Minibinder variants against a bacterial DUF2442 domain-containing protein

Target sequence: MSSLLRGSEAVDVAVTEDALTVTLSDGRCISAPLVWFPRLKSATASERADWELIGPGDGIHWPQVDEDVSVRWLLSGRC

Starting binder sequence: PPYDFEIDEDDYRAYFLRIGDGEYEYYIYAVENGRESEPLFEGTIRFKNEYHILSFVRINIREARAQQ

In silico complex, binder last:
């Protein structure tokens, strides 16, 4: 069971008006303020929903606004 | 060195060698005055969609810059 929760790869993404939330393969969720991502902040709901995983989930790409977010970068910002 | 292709982005250069279907060995360097340093990142990766290769390079570059 514990080995199935390991990993820091993205498996799901949600964008709200205030935050980008990324669900990791080990079950953790990371949230960051949406203002950190101006292209997502100014995007439509359709554009925000149109995301793709980079590789096995090292990052997320939004093709319509050409934005990329690194999972490792999000993790390094933890308190 | 025999690589299949390279991507230049900002002050960085990434080399890729195809080792399987969608699978690559990669080496990412910082470039100063046209000269490469030791690799900043290296390994293997499999892409479900190969047009994400540039995005992969870009997220690694952003990580390298954040360390400055």
């Amino acid at each position: 069971m514990s080995s199935l929760l390991r990993g820091s790869e993205a498996v799901d993404v949600a964008v709200t008006e205030d935050a980008l939330t990324v669900t990791l393969s080990d079950g953790r969720c990371i949230s960051a303020p949406l203002v950190w991502f101006p292209r997502l902040k100014s995007a439509t709901a359709s554009e925000r929903a149109d995301w793709e995983l980079i590789g096995p989930g090292d990052g997320i790409h939004w093709p319509q606004v050409d934005e990329d977010v690194s999972v490792r970068w999000l993790l390094s910002g933890r308190c | 060195p025999p690589y299949d292709f390279e991507i230049d982005e900002d002050d960085y250069r990434a080399y890729f060698l195809r080792i399987g279907d969608g699978e690559y060995e990669y080496y990412i360097y910082a470039v100063e005055n046209g000269r490469e340093s030791e690799p900043l990142f290296e390994g293997t990766i499999r892409f479900k969609n190969e047009y994400h290769i540039l995005s992969f390079v870009r997220i690694n570059i952003r990580e390298a810059r954040a360390q400055q």

All structures and binding effects described here are inferred by computation, and none has been measured.

1. Phe56His is predicted to weaken binding, so the starting design remains the current lead. The swap puts a smaller, more polar ring in place of a hydrophobic one on the binder's helix. The model cannot place either sequence reliably on the target, which leaves no contacts to explain the difference.

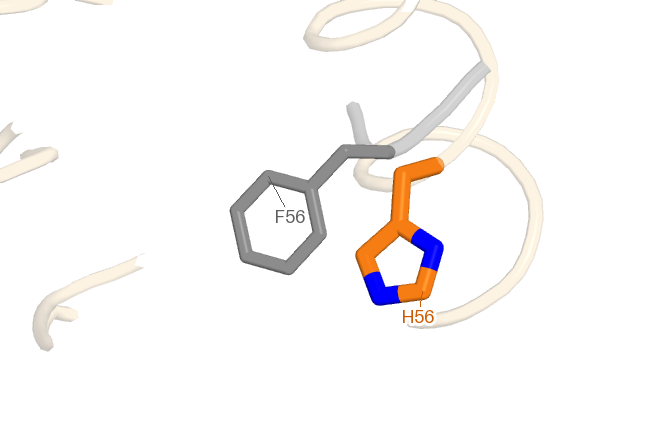
Phe56His with the old binder laid onto the new pose, the old side chain in gray and the new in orange; target residues, blue in close-ups, are too distant to appear here. Here and below, any dashes link polar atoms that lie close in one sampled model; the text counts only contacts that most of the models share.

2. Glu63Leu is predicted to strengthen binding greatly and becomes the current lead. With glutamate at this helix position the binder has no well-defined placement. With leucine it docks, and the new side chain rests against target Arg72 and Trp73. The likely reason is that the tryptophan ring and the aliphatic stem of the arginine offer a nonpolar surface, which leucine can cover without the cost of stripping water from a carboxylate.

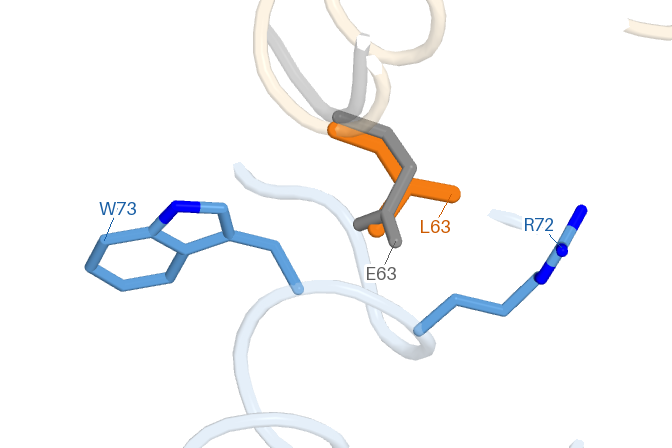
Glu63Leu beside target Arg72 and Trp73.

3. With Asn49Lys, predicted affinity is much lower, and the swap is dropped. Binder Asn49 sits in a loop and has no lasting contact with the target, yet with lysine there the whole binder's position becomes uncertain. The swap adds length and a positive charge without removing any identified interaction of the asparagine, so the contacts do not explain the result.

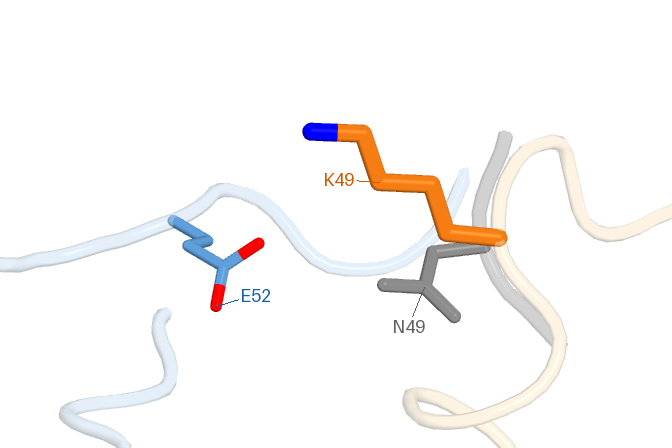
Asn49Lys and target Glu52.

4. The Ile59Tyr variant is predicted to bind far worse than the current lead and is set aside. Binder Ile59 projects from the helix onto a patch formed by target Ile54, Asp58, Asp68 and Ser70. With tyrosine, the model finds no convincing arrangement of the two proteins. A compact, branched side chain appears to suit this patch, while a long, rigid phenol probably needs more room than the docked helix allows.

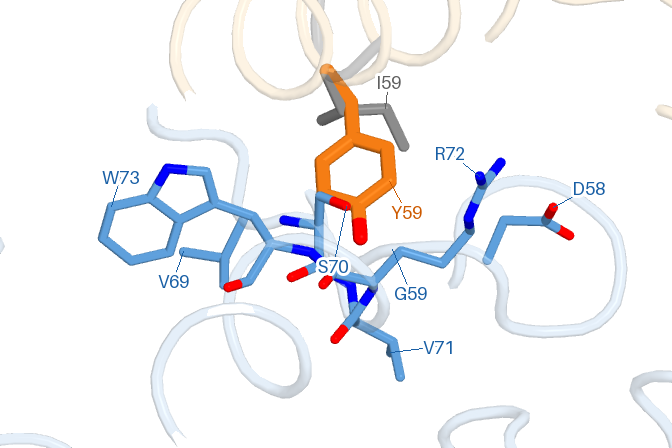
Ile59Tyr laid onto the earlier design's pose, among target residues including Asp58, Gly59, Val69 and Ser70.

5. Arg62Glu/Leu63Phe is predicted to be harmless but brings no clear gain, and the current lead is kept. Both swaps are on the helix. Binder Arg62 hydrogen-bonds to the backbone of target Asp68, whereas Glu62 only grazes target Trp73. Binder Phe63 keeps the leucine's contact with target Arg72 but not the one with Trp73, and binder Asn60 gains a hydrogen bond to target Arg72. Gains and losses may cancel, though the effects of the two swaps cannot be separated.

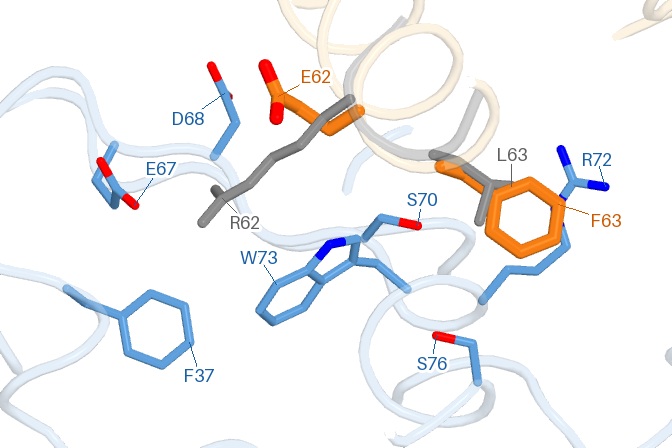
Arg62Glu/Leu63Phe with target residues including Glu67, Asp68, Arg72 and Trp73.

6. Ile59Ser/Ala66Asp is much less likely to bind, by the model, and neither swap is retained. In the current lead, Ile59 covers the patch around target Ile54, and Ala66, farther along the helix, brushes target Trp73. The variant has no dependable docking position. Serine removes most of the nonpolar bulk at position 59, while aspartate brings a charge near the target's aromatic ring. Either change, or both, could be responsible.

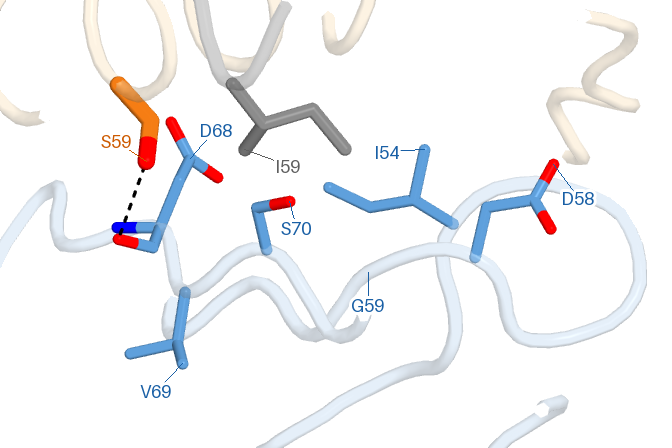
Ile59Ser with target Ile54, Asp58, Gly59, Asp68, Val69 and Ser70.

7. Pro2Asn leaves predicted affinity about the same and is not carried forward. This loop position near the binder's N-terminus makes no persistent contact with the target as either residue. Exchanging a rigid proline for a more flexible, polar asparagine seems to matter little here.

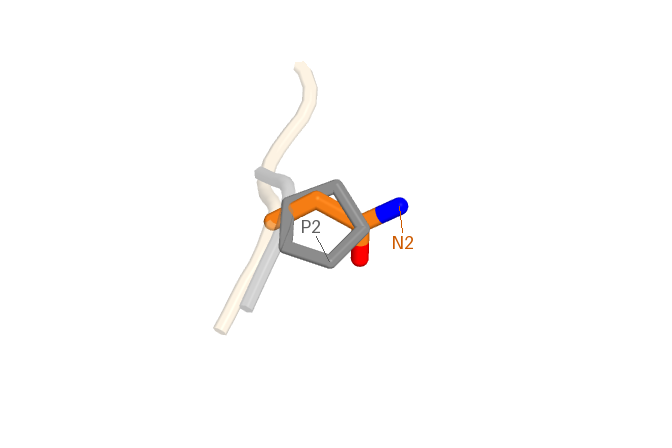
Pro2Asn, with no target residue near enough to be shown.

8. Pro1Ser/Arg35Glu is predicted to be helpful, and both swaps join Leu63 in the current lead. The two positions are in binder loops, and neither engages the target steadily before or after. Elsewhere, binder His52 loses its packing against target His61, so the contacts offer no reason for the gain. Reversing the charge at position 35 or freeing the N-terminus could act indirectly, but neither swap can be credited alone.

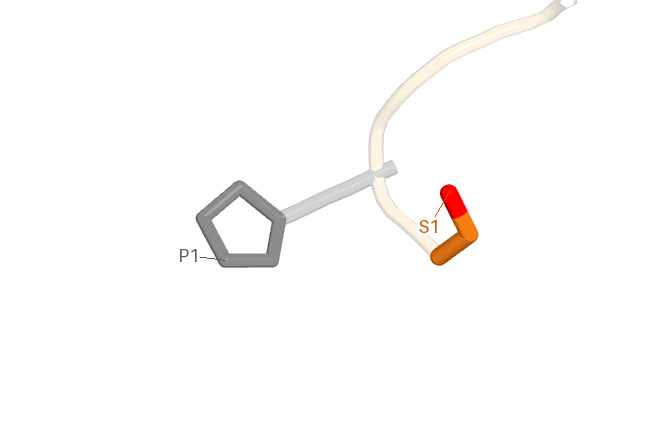
Pro1Ser with the old binder laid onto the new pose and no target residue within drawing range.

9. Leu63Val is predicted to bind about as well as the current lead, which keeps its leucine. Valine is shorter, but it reaches from the helix to the same target residues, Arg72 and Trp73. Together with the large gain on replacing glutamate, this suggests that nonpolar character matters more at position 63 than exact shape.

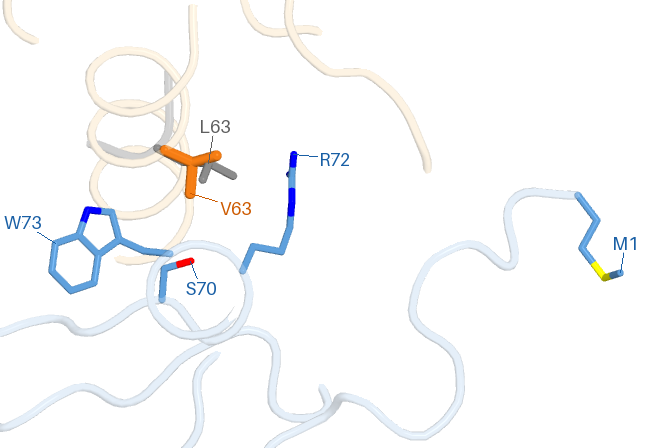
Leu63Val with target Met1, Ser70, Arg72 and Trp73.

10. Ile59Lys is predicted to weaken binding sharply and is discarded. In the current lead, Ile59 nestles against target Ile54, Asp58, Asp68, Val69 and Ser70, and with lysine the binder no longer settles into a defined position. The target aspartates might seem to invite a positive charge. However, this site probably rewards close nonpolar packing, and burying an ammonium group is costly unless its partners are precisely placed.

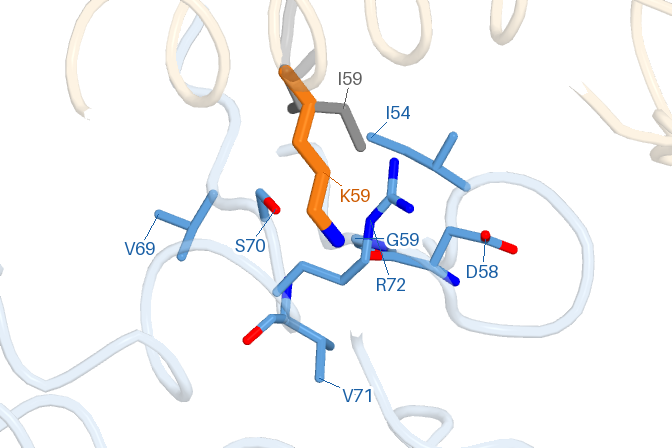
Ile59Lys laid onto the earlier design's pose, with target residues including Ile54, Asp58, Val69 and Ser70.

11. Predicted affinity is far lower with Phe56Val, so phenylalanine stays. Binder Phe56 lies about one helical turn from Ile59 and shares its contacts with target Ile54 and Asp58. The valine variant cannot be docked with confidence. Valine is probably too short to cover the same surface, and it is also less favorable in a helix. Histidine was worse here in the starting design too, consistent with a preference for a large nonpolar ring.

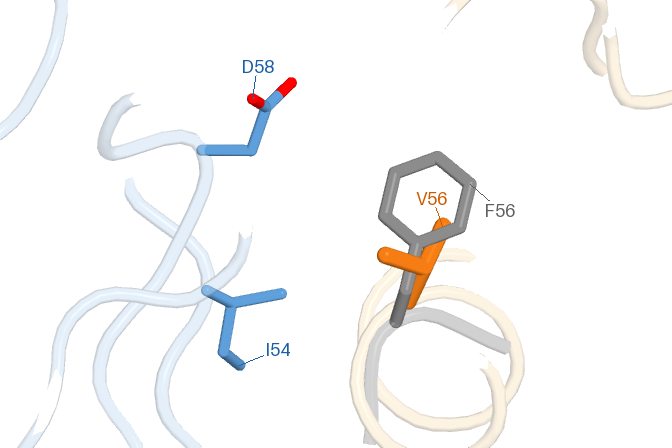
Phe56Val laid onto the earlier design's pose, next to target Ile54 and Asp58.

12. Asn49Lys, applied to the current lead, is predicted to strengthen binding and is carried forward. Where the loop asparagine has no stable partner, binder Lys49 lies against target Glu52 and forms a salt bridge with it. Lysine's reach and complementary charge plausibly account for the gain. The same swap was strongly unfavorable in variant 3, however, and the two backgrounds differ only by Pro1Ser/Arg35Glu. Its predicted benefit therefore depends on the rest of the binder, in a way the contacts do not reveal.

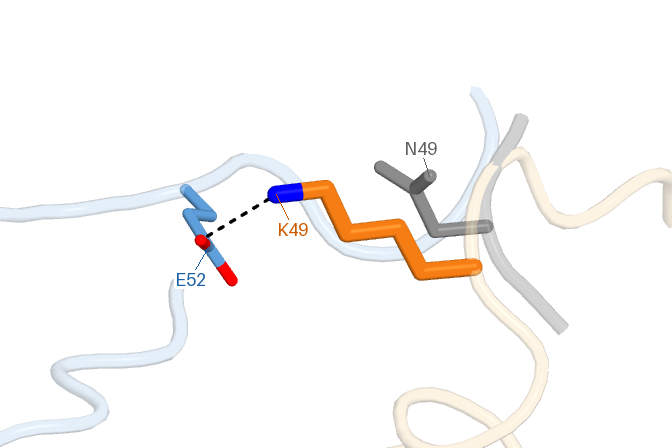
Asn49Lys and target Glu52.

13. Ser55Trp is predicted to be very harmful, and the current lead stands. Binder Ser55, on the helix, fits against target Ile54 and hydrogen-bonds to target His61 and Asp68. Tryptophan touches target Glu52, Ile54 and His61 but makes neither hydrogen bond. Binder Ile45 also loses contact with target Gly55, and binder Lys49 loses both its packing and its salt bridge with target Glu52. A new salt bridge from binder Arg58 to target Asp68 does not compensate. The bulky indole seems to shift the interface as well as displacing a useful hydroxyl.

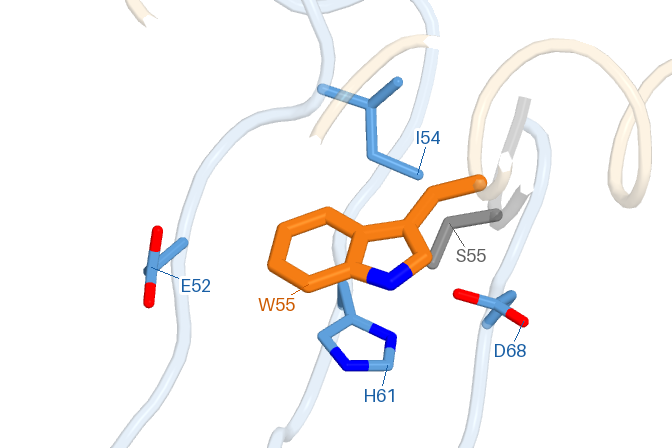
Ser55Trp with target Glu52, Ile54, His61 and Asp68.

14. By the model, Phe47Tyr is far less likely to bind, and it is not adopted. Binder Phe47 is a loop residue in only glancing contact with target Ile54 and Gly55, yet adding a hydroxyl leaves the binder without a reliable placement. Such light contact does not explain so large a loss. The hydroxyl may be poorly accommodated at the interface or within the binder's own fold.

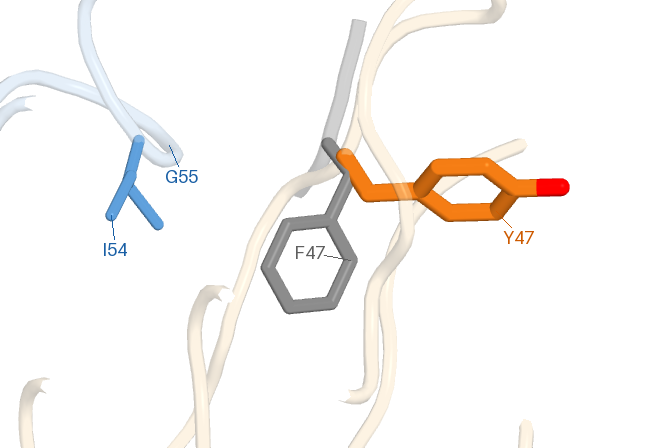
Phe47Tyr laid onto the earlier design's pose, near target Ile54 and Gly55.

15. Ile59Lys, now in a binder carrying Lys49, is again predicted to bind far worse and is dropped. The isoleucine sits against target Ile54, Asp58, Asp68, Val69 and Ser70 as before, and the lysine variant yields no clearly defined complex. Tyrosine, lysine and serine (the last paired with Ala66Asp) have each accompanied a large loss, suggesting that both size and hydrophobicity matter at position 59.

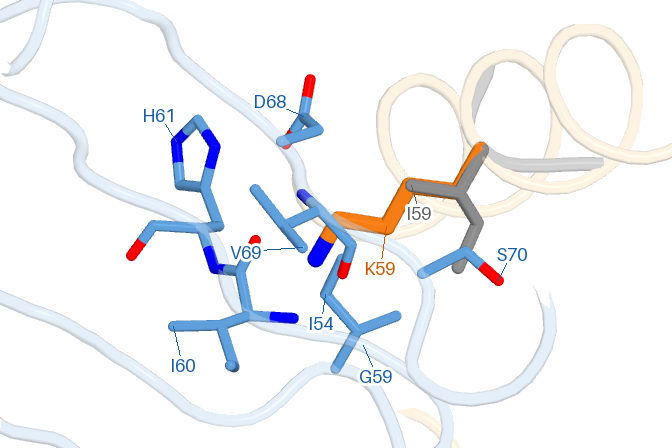
Ile59Lys laid onto the earlier design's pose, with target residues including Ile54, His61, Asp68 and Ser70.

16. Tyr51Leu lowers predicted affinity, so the current lead keeps its tyrosine. Near the start of the helix, binder Tyr51 hydrogen-bonds to target Glu52 and lies against both that residue and target His61. Leucine maintains no contact with the target, although the binder still docks. This polar part of the site appears to favor a broad ring with a hydrogen-bonding tip, and leucine offers neither.

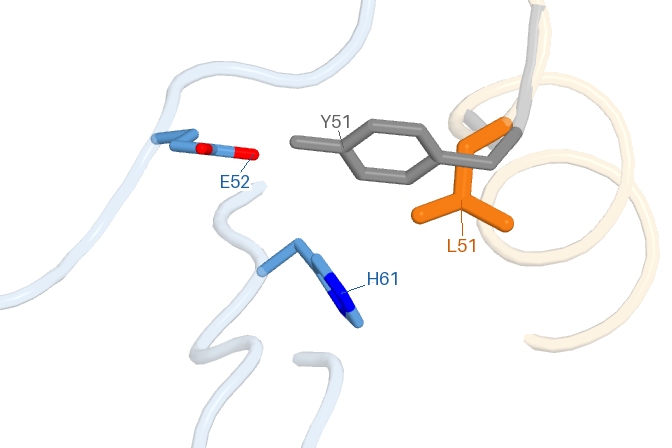
Tyr51Leu with target Glu52 and His61.

17. Ser55Gly is predicted to weaken binding severely and is not kept. Glycine removes the side chain that touches target Ile54 and hydrogen-bonds to target His61 and Asp68, and the model becomes unsure where the binder sits. Its flexibility may also destabilize the helix. Since both tryptophan and glycine fare badly, the position seems to need a small side chain that can form hydrogen bonds.

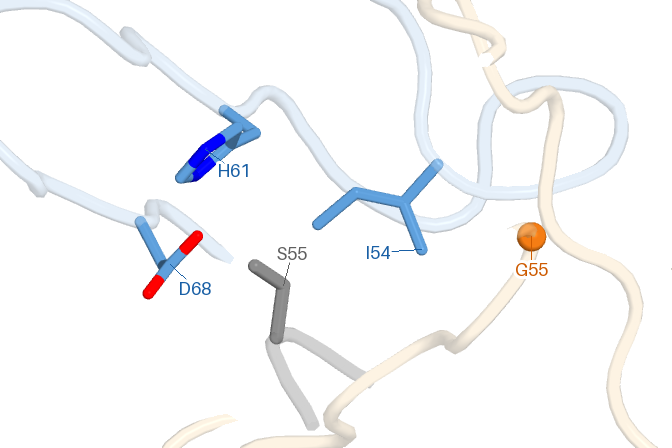
Ser55Gly laid onto the earlier design's pose, with target Ile54, His61 and Asp68.

The best design overall is variant 12, which carries Pro1Ser/Arg35Glu/Asn49Lys/Glu63Leu. It is predicted to bind far better than the starting design, and its interface is modelled with confidence.

Final binder sequence: SPYDFEIDEDDYRAYFLRIGDGEYEYYIYAVENGEESEPLFEGTIRFKKEYHILSFVRINIRLARAQQ

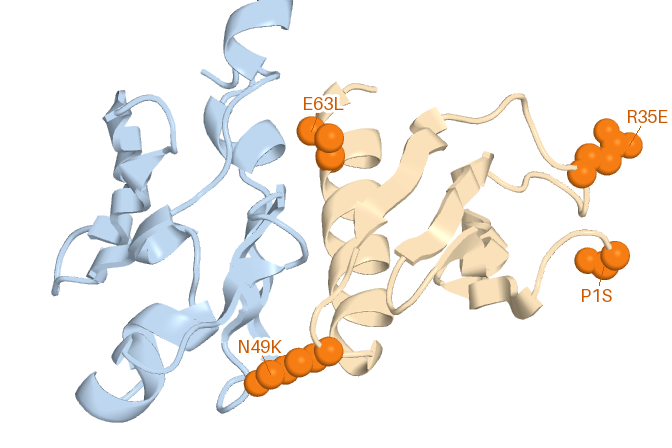
The final complex, with the target in pale blue, the binder in pale orange and the side chains that differ from the start as orange spheres.

Against this target, the predictions favor a binder helix with a nonpolar stripe at positions 56, 59 and 63. Position 56 does best with a large hydrophobic ring over target Ile54 and Asp58. Position 59 favors a compact, branched isoleucine between target Ile54 and the strand from Asp68 to Ser70. Position 63 needs a nonpolar side chain by target Arg72 and Trp73, with leucine and valine about equal, though in the final model only the Arg72 contact remains.

Around that stripe, the predictions favor matched polar groups. Binder Ser55 offers a small hydroxyl to target His61 and Asp68, and binder Tyr51 offers a ring and a hydrogen bond to target Glu52. Binder Lys49 adds a salt bridge to the same glutamate, but helps only in the background containing Pro1Ser/Arg35Glu. In the final model, binder His52 also hydrogen-bonds to target Glu52 and the backbone of target Leu53, and binder Ile45 rests on target Gly55 and Pro56. Binder Arg58 and Arg62 pair with target Asp66 and Glu67, respectively. None of these supporting residues is swapped alone, and Arg62 is replaced without net loss in one double variant.

The predictions argue against glutamate at binder position 63, a bulky or charged residue at 59, a smaller or more polar one at 56, and either a large ring or no side chain at 55. They also disfavor leucine at 51 and an added hydroxyl on binder Phe47.